Mutations in a nanobody modelled against a Brassica replication protein A OB domain-containing protein

The site on this Brassica replication protein A OB domain-containing protein posed a problem of mixed chemistry. Aromatic side chains (Phe31, Tyr49, Trp74, Phe116) lay among basic ones (Arg47, Arg101, Lys103, Arg115) and the acidic Asp28 and Asp29. A binder had to cover nonpolar surface while finding partners for the charges around it.

Target sequence, possibly a single domain: MKTSEQIPNLSRFNLSPFPDILSQSNVDDVFIDILGEIVGMGEITERKYAGHSTKLLDIQLRDLSETIIECTLWENHAEDVHSYMKNNKTGPVILIGSLMRTKKFNGKISVQNSRFSTKLFLNEEDIDEISEFKKG

Starting nanobody: EVQLVESGGGLVQPGGSLRLSCTASGMTGSISIMGWYRQAPGNQRELAATINSRGITYYADSVKGRFTISRDKNTVYLQMNSLKPEDTAVYYCHLSLQIGPGYDLDYWGQGTQVTVSS

The two are predicted to dock like this:
Amino acid sequence: MKTSEQIPNLSRFNLSPFPDILSQSNVDDVFIDILGEIVGMGEITERKYAGHSTKLLDIQLRDLSETIIECTLWENHAEDVHSYMKNNKTGPVILIGSLMRTKKFNGKISVQNSRFSTKLFLNEEDIDEISEFKKG
Amino acid sequence: EVQLVESGGGLVQPGGSLRLSCTASGMTGSISIMGWYRQAPGNQRELAATINSRGITYYADSVKGRFTISRDKNTVYLQMNSLKPEDTAVYYCHLSLQIGPGYDLDYWGQGTQVTVSS
Repeated sequence: MKTSEQIPNLSRFNLSPFPDILSQSNVDDVFIDILGEIVGMGEITERKYAGHSTKLLDIQLRDLSETIIECTLWENHAEDVHSYMKNNKTGPVILIGSLMRTKKFNGKISVQNSRFSTKLFLNEEDIDEISEFKKG
Repeated sequence: EVQLVESGGGLVQPGGSLRLSCTASGMTGSISIMGWYRQAPGNQRELAATINSRGITYYADSVKGRFTISRDKNTVYLQMNSLKPEDTAVYYCHLSLQIGPGYDLDYWGQGTQVTVSS
């Protein structure tokens, strides 16, 4: 039995609920922390822009409100998550992404990693937020 | 070709202030984010502050209330007040330039040393 006494400052993360991310109209390139279950994953692909080639992976995340957001992972984060999912095929995979960026395209909001600030945590059992997510 | 020209670093006593500036030129796309990262010896480069194209700012917890980021056109500034020895680092100007839908390139300055010591 747990109380709601943990106000506010003990969390390593300032998590944004997915409904809030999606309802915050028209704000792209804002840094947020997210927590969700990976419920979909595409394949690693390459994209070229003006001669620059980069790898990406599209995933779908679902939070406890059952809201799903699209997430694009770039470069090492794409490869890390893809490898983790291939090697860990049982049970839910809970992701925390710190310092993710919001993006808006064609009226749709998604999140992606920042290249140099984002840290990803996958099923890290010593992280309280992940343990609490799995209970709900 | 994109160039970032930084200035403003130096040696300062604890409690002092410095103002960094960085001017971007040569862009072929839209600036989505400008900001400052820092790297202390033996550490990874970490985000200090950013400002997006709408003026929305972000600050790392370690600098909130002491650092202020601002932007005038293609120049970004970092006003650093109440400096502590822990702020000693190389500070890098960062530019995120949107060159396609949902796709940005990142550009970095050469870095400017900030040293806070008595």

All structures and binding effects described here were predicted by computation, and none was measured. Residues are numbered sequentially along each chain, not by an antibody scheme. Each candidate was made by mutating the running best, initially the starting nanobody, and was compared with it.

1. Tyr103Asp replaced a CDR3 aromatic ring that rested against target Tyr49, Thr54, Trp74 and Arg115. Predicted binding worsened sharply, and the mutation was dropped. No reliable bound structure emerged. A short carboxylate probably could not cover the surface that the ring had occupied, even with an arginine nearby.

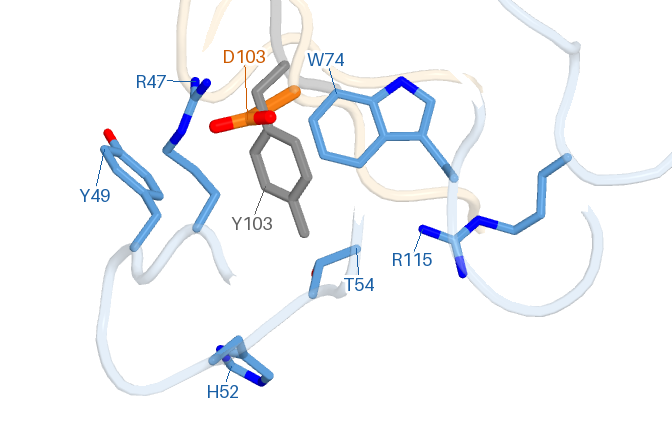
Tyr103Asp near target Tyr49, Thr54, Trp74 and Arg115, with the old side chain gray, the new one orange and target residues blue. Throughout, dashed lines are the polar contacts of just the one model drawn; only those that persist from model to model count as bonds in the text.

2. Thr50Ile altered a CDR2 residue in contact with target Phe31. The mutant was predicted to engage the target less tightly than the running best and was set aside. Ile50 still met Phe31, which binder Asn52 now also touched, but binder Ile33 lost target Asp29 and binder Pro101 lost target Phe105. The extra bulk may have shifted the neighboring loops.

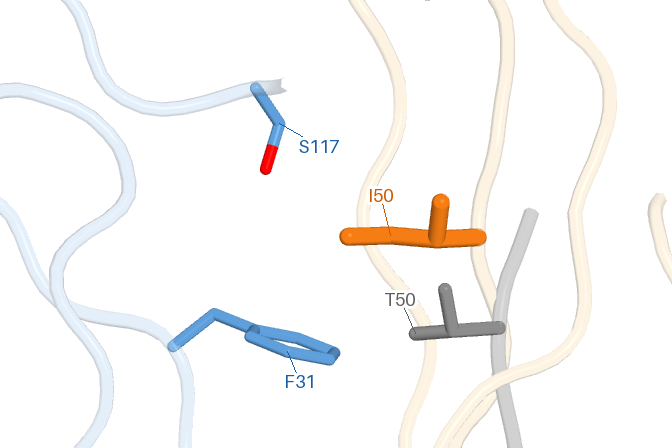
Thr50Ile beside target Phe31 and Ser117.

3. Ser32Arg/Tyr103Arg changed a CDR1 serine that grazed target Asp29 and Arg101, along with the tyrosine lying against target Tyr49, Thr54, Trp74 and Arg115. This variant greatly underperformed the running best in predicted binding and was discarded. Its position on the target was uncertain. Ring loss and added positive charge near target arginines were both plausible causes, but their effects could not be separated.

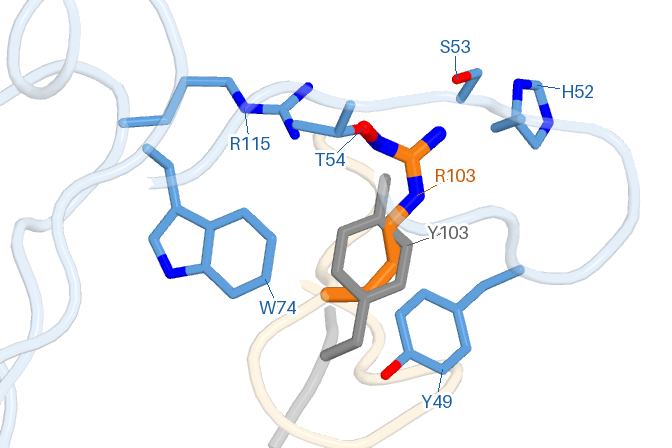
Tyr103Arg near target Tyr49, His52, Trp74 and Arg115.

4. Thr50Ser removed a methyl group from the residue touching target Phe31. Predicted binding improved, and this candidate became the running best. Ser50 made only marginal contact with Phe31. Together with the isoleucine result, this suggested that a small side chain here let the surrounding residues settle better against the target.

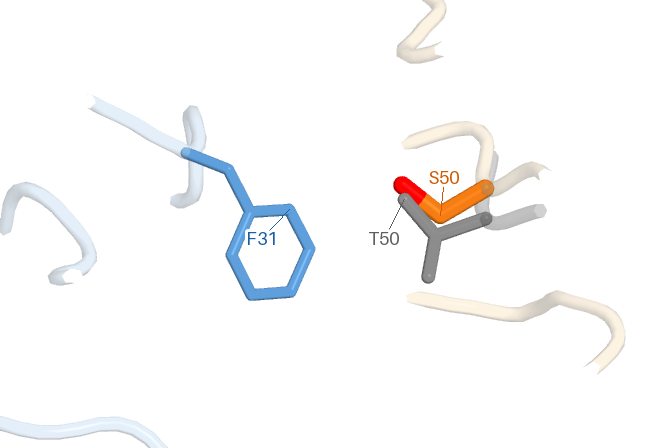
Thr50Ser beside target Phe31.

5. Asn52Tyr replaced a CDR2 amide that hydrogen-bonded to the backbone of target Asp28 and Asp29 and lay against Asp29. The binder was predicted to hold the target far less tightly, so Asn52 stayed. No dependable complex was obtained. Tyrosine was probably too large to reproduce the close backbone pairing of asparagine.

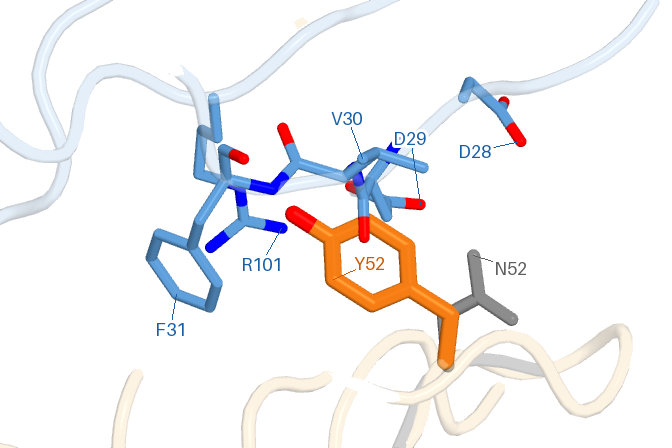
Asn52Tyr, laid onto the earlier design's pose, near target Asp28, Asp29 and Phe31.

6. Ile33Leu/Ile99Val changed a CDR1 residue touching target Asp29, Phe31 and Arg101 and a CDR3 residue touching target Tyr49. The variant outperformed the running best in modelled binding, and both mutations were carried forward. Leu33 kept the same partners, Val99 met target Ala50 instead of Tyr49, and binder Ser32 lost a hydrogen bond to target Arg101. These contacts neither explained the gain nor assigned it to one mutation.

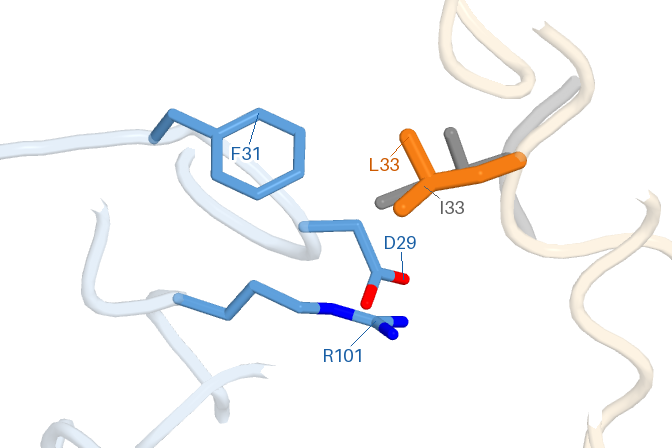
Ile33Leu among target Asp29, Phe31 and Arg101.

7. Tyr103Asp was tested in this new background, where the tyrosine contacted target Tyr49, His52, Thr54 and Trp74 and hydrogen-bonded to His52 and Arg115. Predicted binding worsened, and the tyrosine was retained. Asp103 only brushed Tyr49, and binder Val99 lost target Ala50, although binder Ser32 regained its bond to target Arg101. Aspartate again appeared too short to replace the ring.

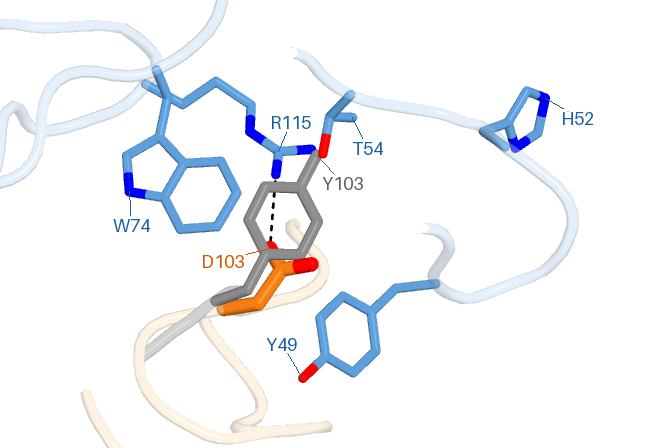
Tyr103Asp near target Tyr49, His52, Thr54, Trp74 and Arg115.

8. Leu33Thr put a small polar residue where leucine lay against target Asp29, Phe31 and Arg101. The mutant was expected to bind much less tightly than the running best and was rejected. It could not be placed reliably on the target. Threonine probably offered too little nonpolar surface to cover Phe31 and the hydrocarbon stem of Arg101.

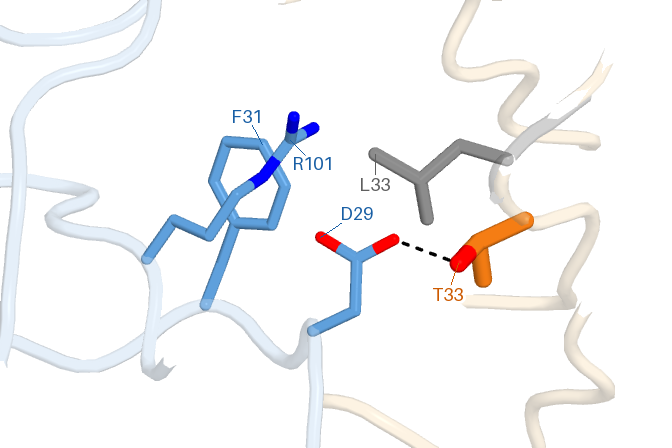
Leu33Thr among target Asp29, Phe31 and Arg101.

9. Tyr58Leu removed a CDR2 ring that spanned target Phe31 and Leu99. Modelled binding fell far below that of the running best, which was kept. Leu58 reached Phe31 but not Leu99. Binder Asp106 also lost target Phe116, while binder Ser32 gained a hydrogen bond to target Arg101. Hydrophobicity alone seemed insufficient here without the reach of the flat ring.

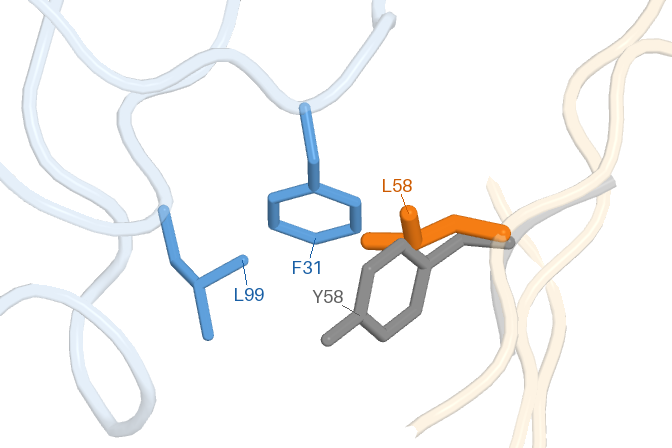
Tyr58Leu beside target Phe31 and Leu99.

10. Gly100Ala added a methyl group to a CDR3 residue in slight contact with target Tyr49. Predicted binding improved, making this the running best. Ala100 itself only grazed target Arg47, but the backbone of binder Pro101 gained a hydrogen bond to that arginine. Binder Thr28 hydrogen-bonded to target Tyr49, and binder Val99 moved from target Ala50 to Tyr49. Alanine, being less flexible than glycine, may have steadied a favorable loop shape.

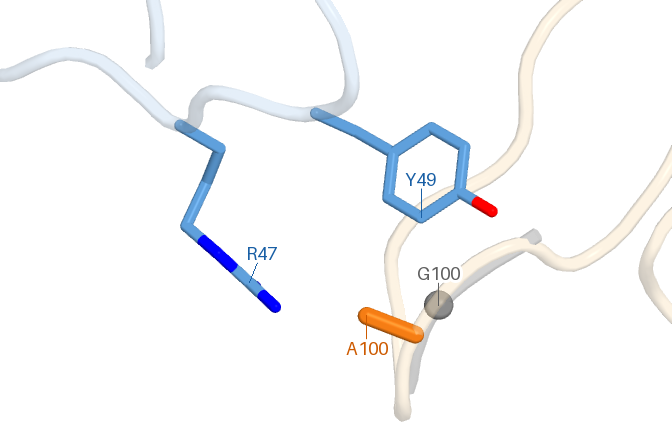
Gly100Ala near target Arg47 and Tyr49.

11. Val99Pro altered the CDR3 residue now resting on target Tyr49. The binder was predicted to engage the target far less tightly, and valine stayed. Pro99 still touched Tyr49, but binder Thr28 lost its hydrogen bond there, and binder Leu33 lost target Asp29 and Arg101. Proline's constrained backbone may have distorted CDR3 and disturbed the adjacent CDR1.

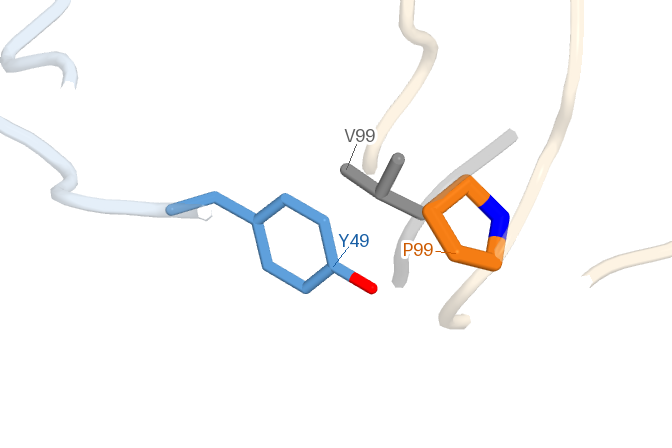
Val99Pro beside target Tyr49.

12. Leu33Ile restored the original residue at the position facing target Asp29, Phe31 and Arg101. Predicted binding roughly paralleled that of the running best, which remained unchanged. Ile33 kept the same partners, so either isomer appeared to suit this spot. This pointed to Ile99Val as the likelier source of the gain in candidate 6, although the background had since changed.

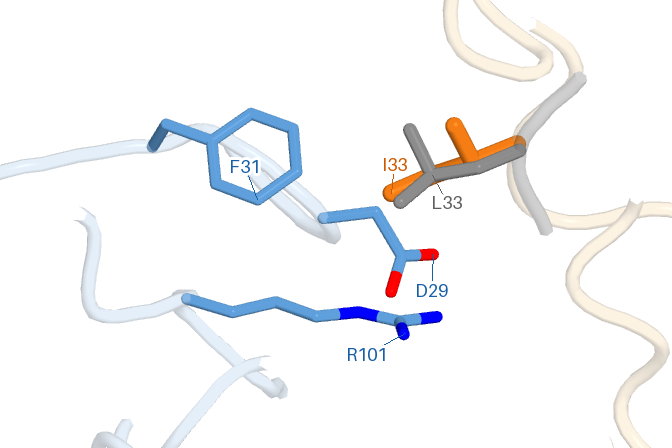
Leu33Ile among target Asp29, Phe31 and Arg101.

13. Asp106Glu lengthened a CDR3 acid that formed a salt bridge with target Arg115 and touched target Phe116. Predicted binding held about steady, and the mutation was not adopted. Glu106 formed its salt bridge with target Arg101 instead, while lying against Arg115 and Phe116. One ion pair had apparently been traded for another of similar value.

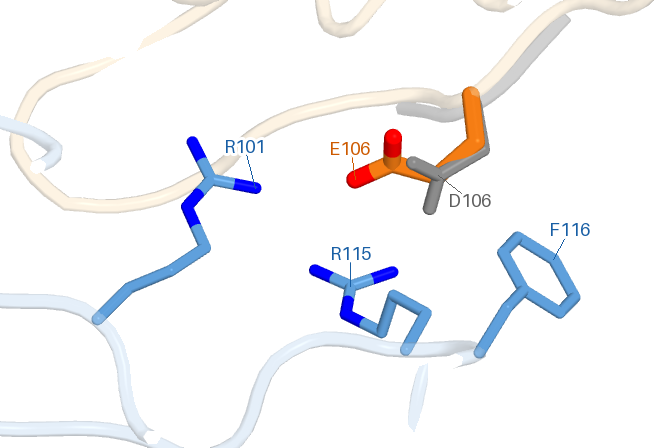
Asp106Glu near target Arg101, Arg115 and Phe116.

14. Gly102Asp introduced a charge at a CDR3 position that lightly touched target Arg47, Trp74 and Gln112. The mutant was expected to bind much less tightly and was discarded. Asp102 formed a salt bridge with Arg47, and binder Ala100 gained target Tyr49. However, binder Thr28 and Tyr103 lost their respective hydrogen bonds to target Tyr49 and the Arg47 backbone, and binder Leu47 lost target Ser117. The loop may have depended on glycine's small size or backbone freedom.

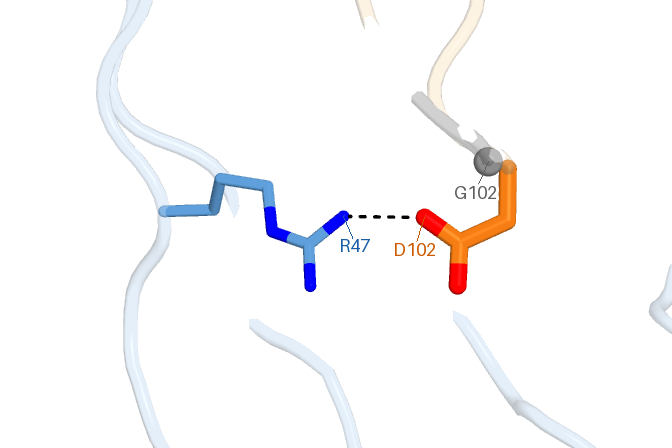
Gly102Asp beside target Arg47.

15. Leu33Phe/Leu105Tyr enlarged two leucines, the first against target Asp29, Phe31 and Arg101 and the second against target His52. The variant greatly underperformed the running best in predicted binding, and neither mutation was kept. Phe33 added target Val30 and binder Gln98 bonded to target Lys103, but Tyr105 left His52 and only skimmed target Arg115. Binder Tyr103 lost its contacts with target Arg47, and binder Thr28 its bond to target Tyr49. Either ring, or both, may have displaced the loops.

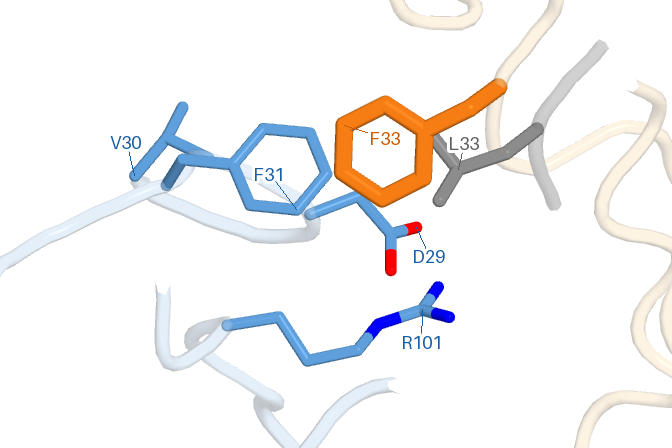
Leu33Phe among target Asp29, Val30, Phe31 and Arg101.

16. Thr28Pro/Asn52Ile replaced two hydrogen-bonding residues, the CDR1 threonine paired with target Tyr49 and the asparagine paired with the backbone of target Asp28 and Asp29. Predicted binding worsened greatly, and the pair was dropped. No trustworthy binding arrangement was found. Neither new side chain could form hydrogen bonds, a likely cause, though the share of each was unknown.

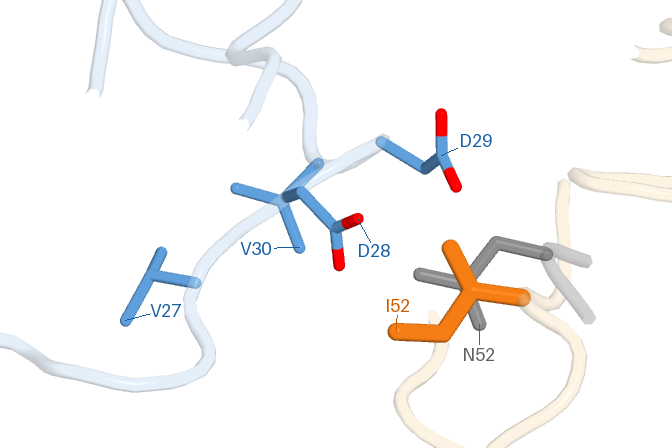
Asn52Ile near target Val27, Asp28, Asp29 and Val30.

17. Ser32Asp placed an acid where serine had made glancing contact with target Asp29, Arg101 and Lys103. The binder was predicted to hold the target far less tightly, so serine stayed. Asp32 formed a salt bridge with Lys103 but sat close to the like-charged Asp29, and binder Tyr103 lost target Lys48. Repulsion probably outweighed the new ion pair, especially as binder Asp104 already lay near Asp29.

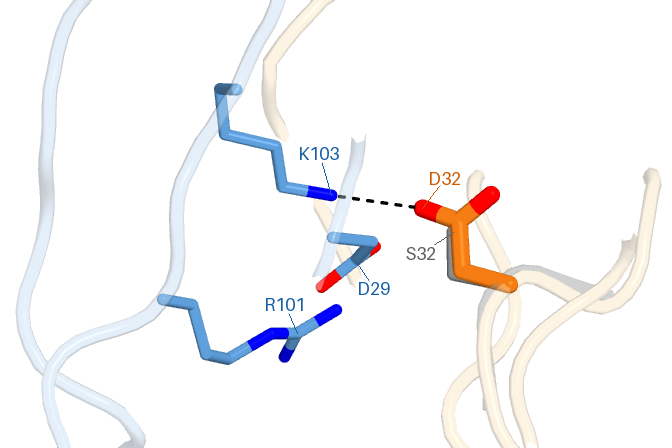
Ser32Asp among target Asp29, Arg101 and Lys103.

18. Tyr58Gly/Pro101Ser removed the ring covering target Phe31 and Leu99, along with a CDR3 proline that touched target Phe105 and hydrogen-bonded through its backbone to target Arg47. Modelled binding fell far short of the running best, and the variant was rejected. Its placement on the target was unresolved. Losing Tyr58 might have sufficed, given candidate 9, but the effect of the proline mutation was not isolated.

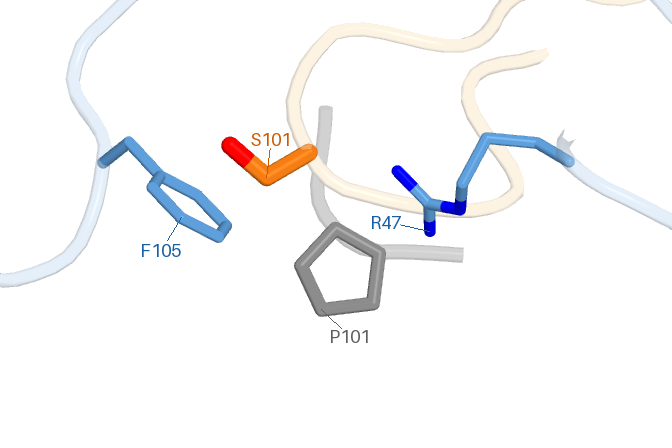
Pro101Ser, laid onto the earlier design's pose, near target Arg47 and Phe105.

The best design overall was candidate 10, carrying Ile33Leu/Thr50Ser/Ile99Val/Gly100Ala. Its interface was modelled with confidence, and its predicted binding was far better than that of the starting nanobody.

Final nanobody: EVQLVESGGGLVQPGGSLRLSCTASGMTGSISLMGWYRQAPGNQRELAASINSRGITYYADSVKGRFTISRDKNTVYLQMNSLKPEDTAVYYCHLSLQVAPGYDLDYWGQGTQVTVSS

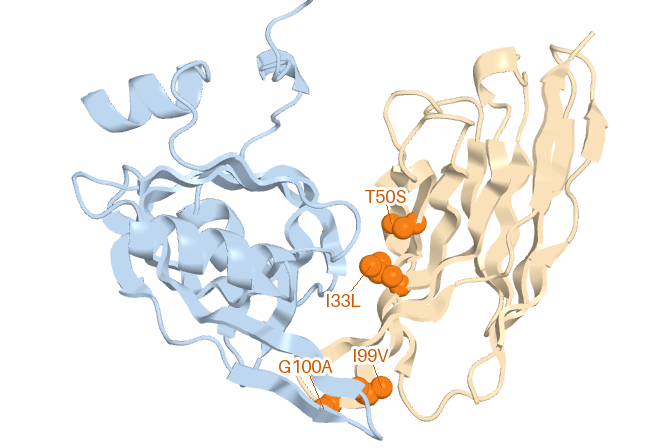
The whole final complex, with the target pale blue, the binder pale orange and the side chains that differ from the start shown as orange spheres.

The predictions favored a binder that covered two aromatic regions of the target. Around target Phe31, they favored tyrosine at binder position 58, leucine or isoleucine at 33 and a small serine at 50, with Asn52 bonding to the nearby target backbone. Around target Tyr49 and Trp74, they favored tyrosine at binder position 103, in a loop carrying Val99, Ala100 and Gly102. Binder Asp104 paired with target Arg101 and Lys103, and either acid served at binder position 106. Framework Tyr37, Leu47 and Trp108 covered target Phe116 and Ser117 in the model, but they, like Asp104, were never varied.

The predictions argued against removing the binder's tyrosines at 58 and 103, adding bulk at 50 or 52, or placing threonine at 33 or proline at 99. They also disfavored new acids at binder positions 32 and 102, even though each made a salt bridge. On this target, they favored modest changes in side-chain size that preserved the aromatic contacts and backbone hydrogen bonds.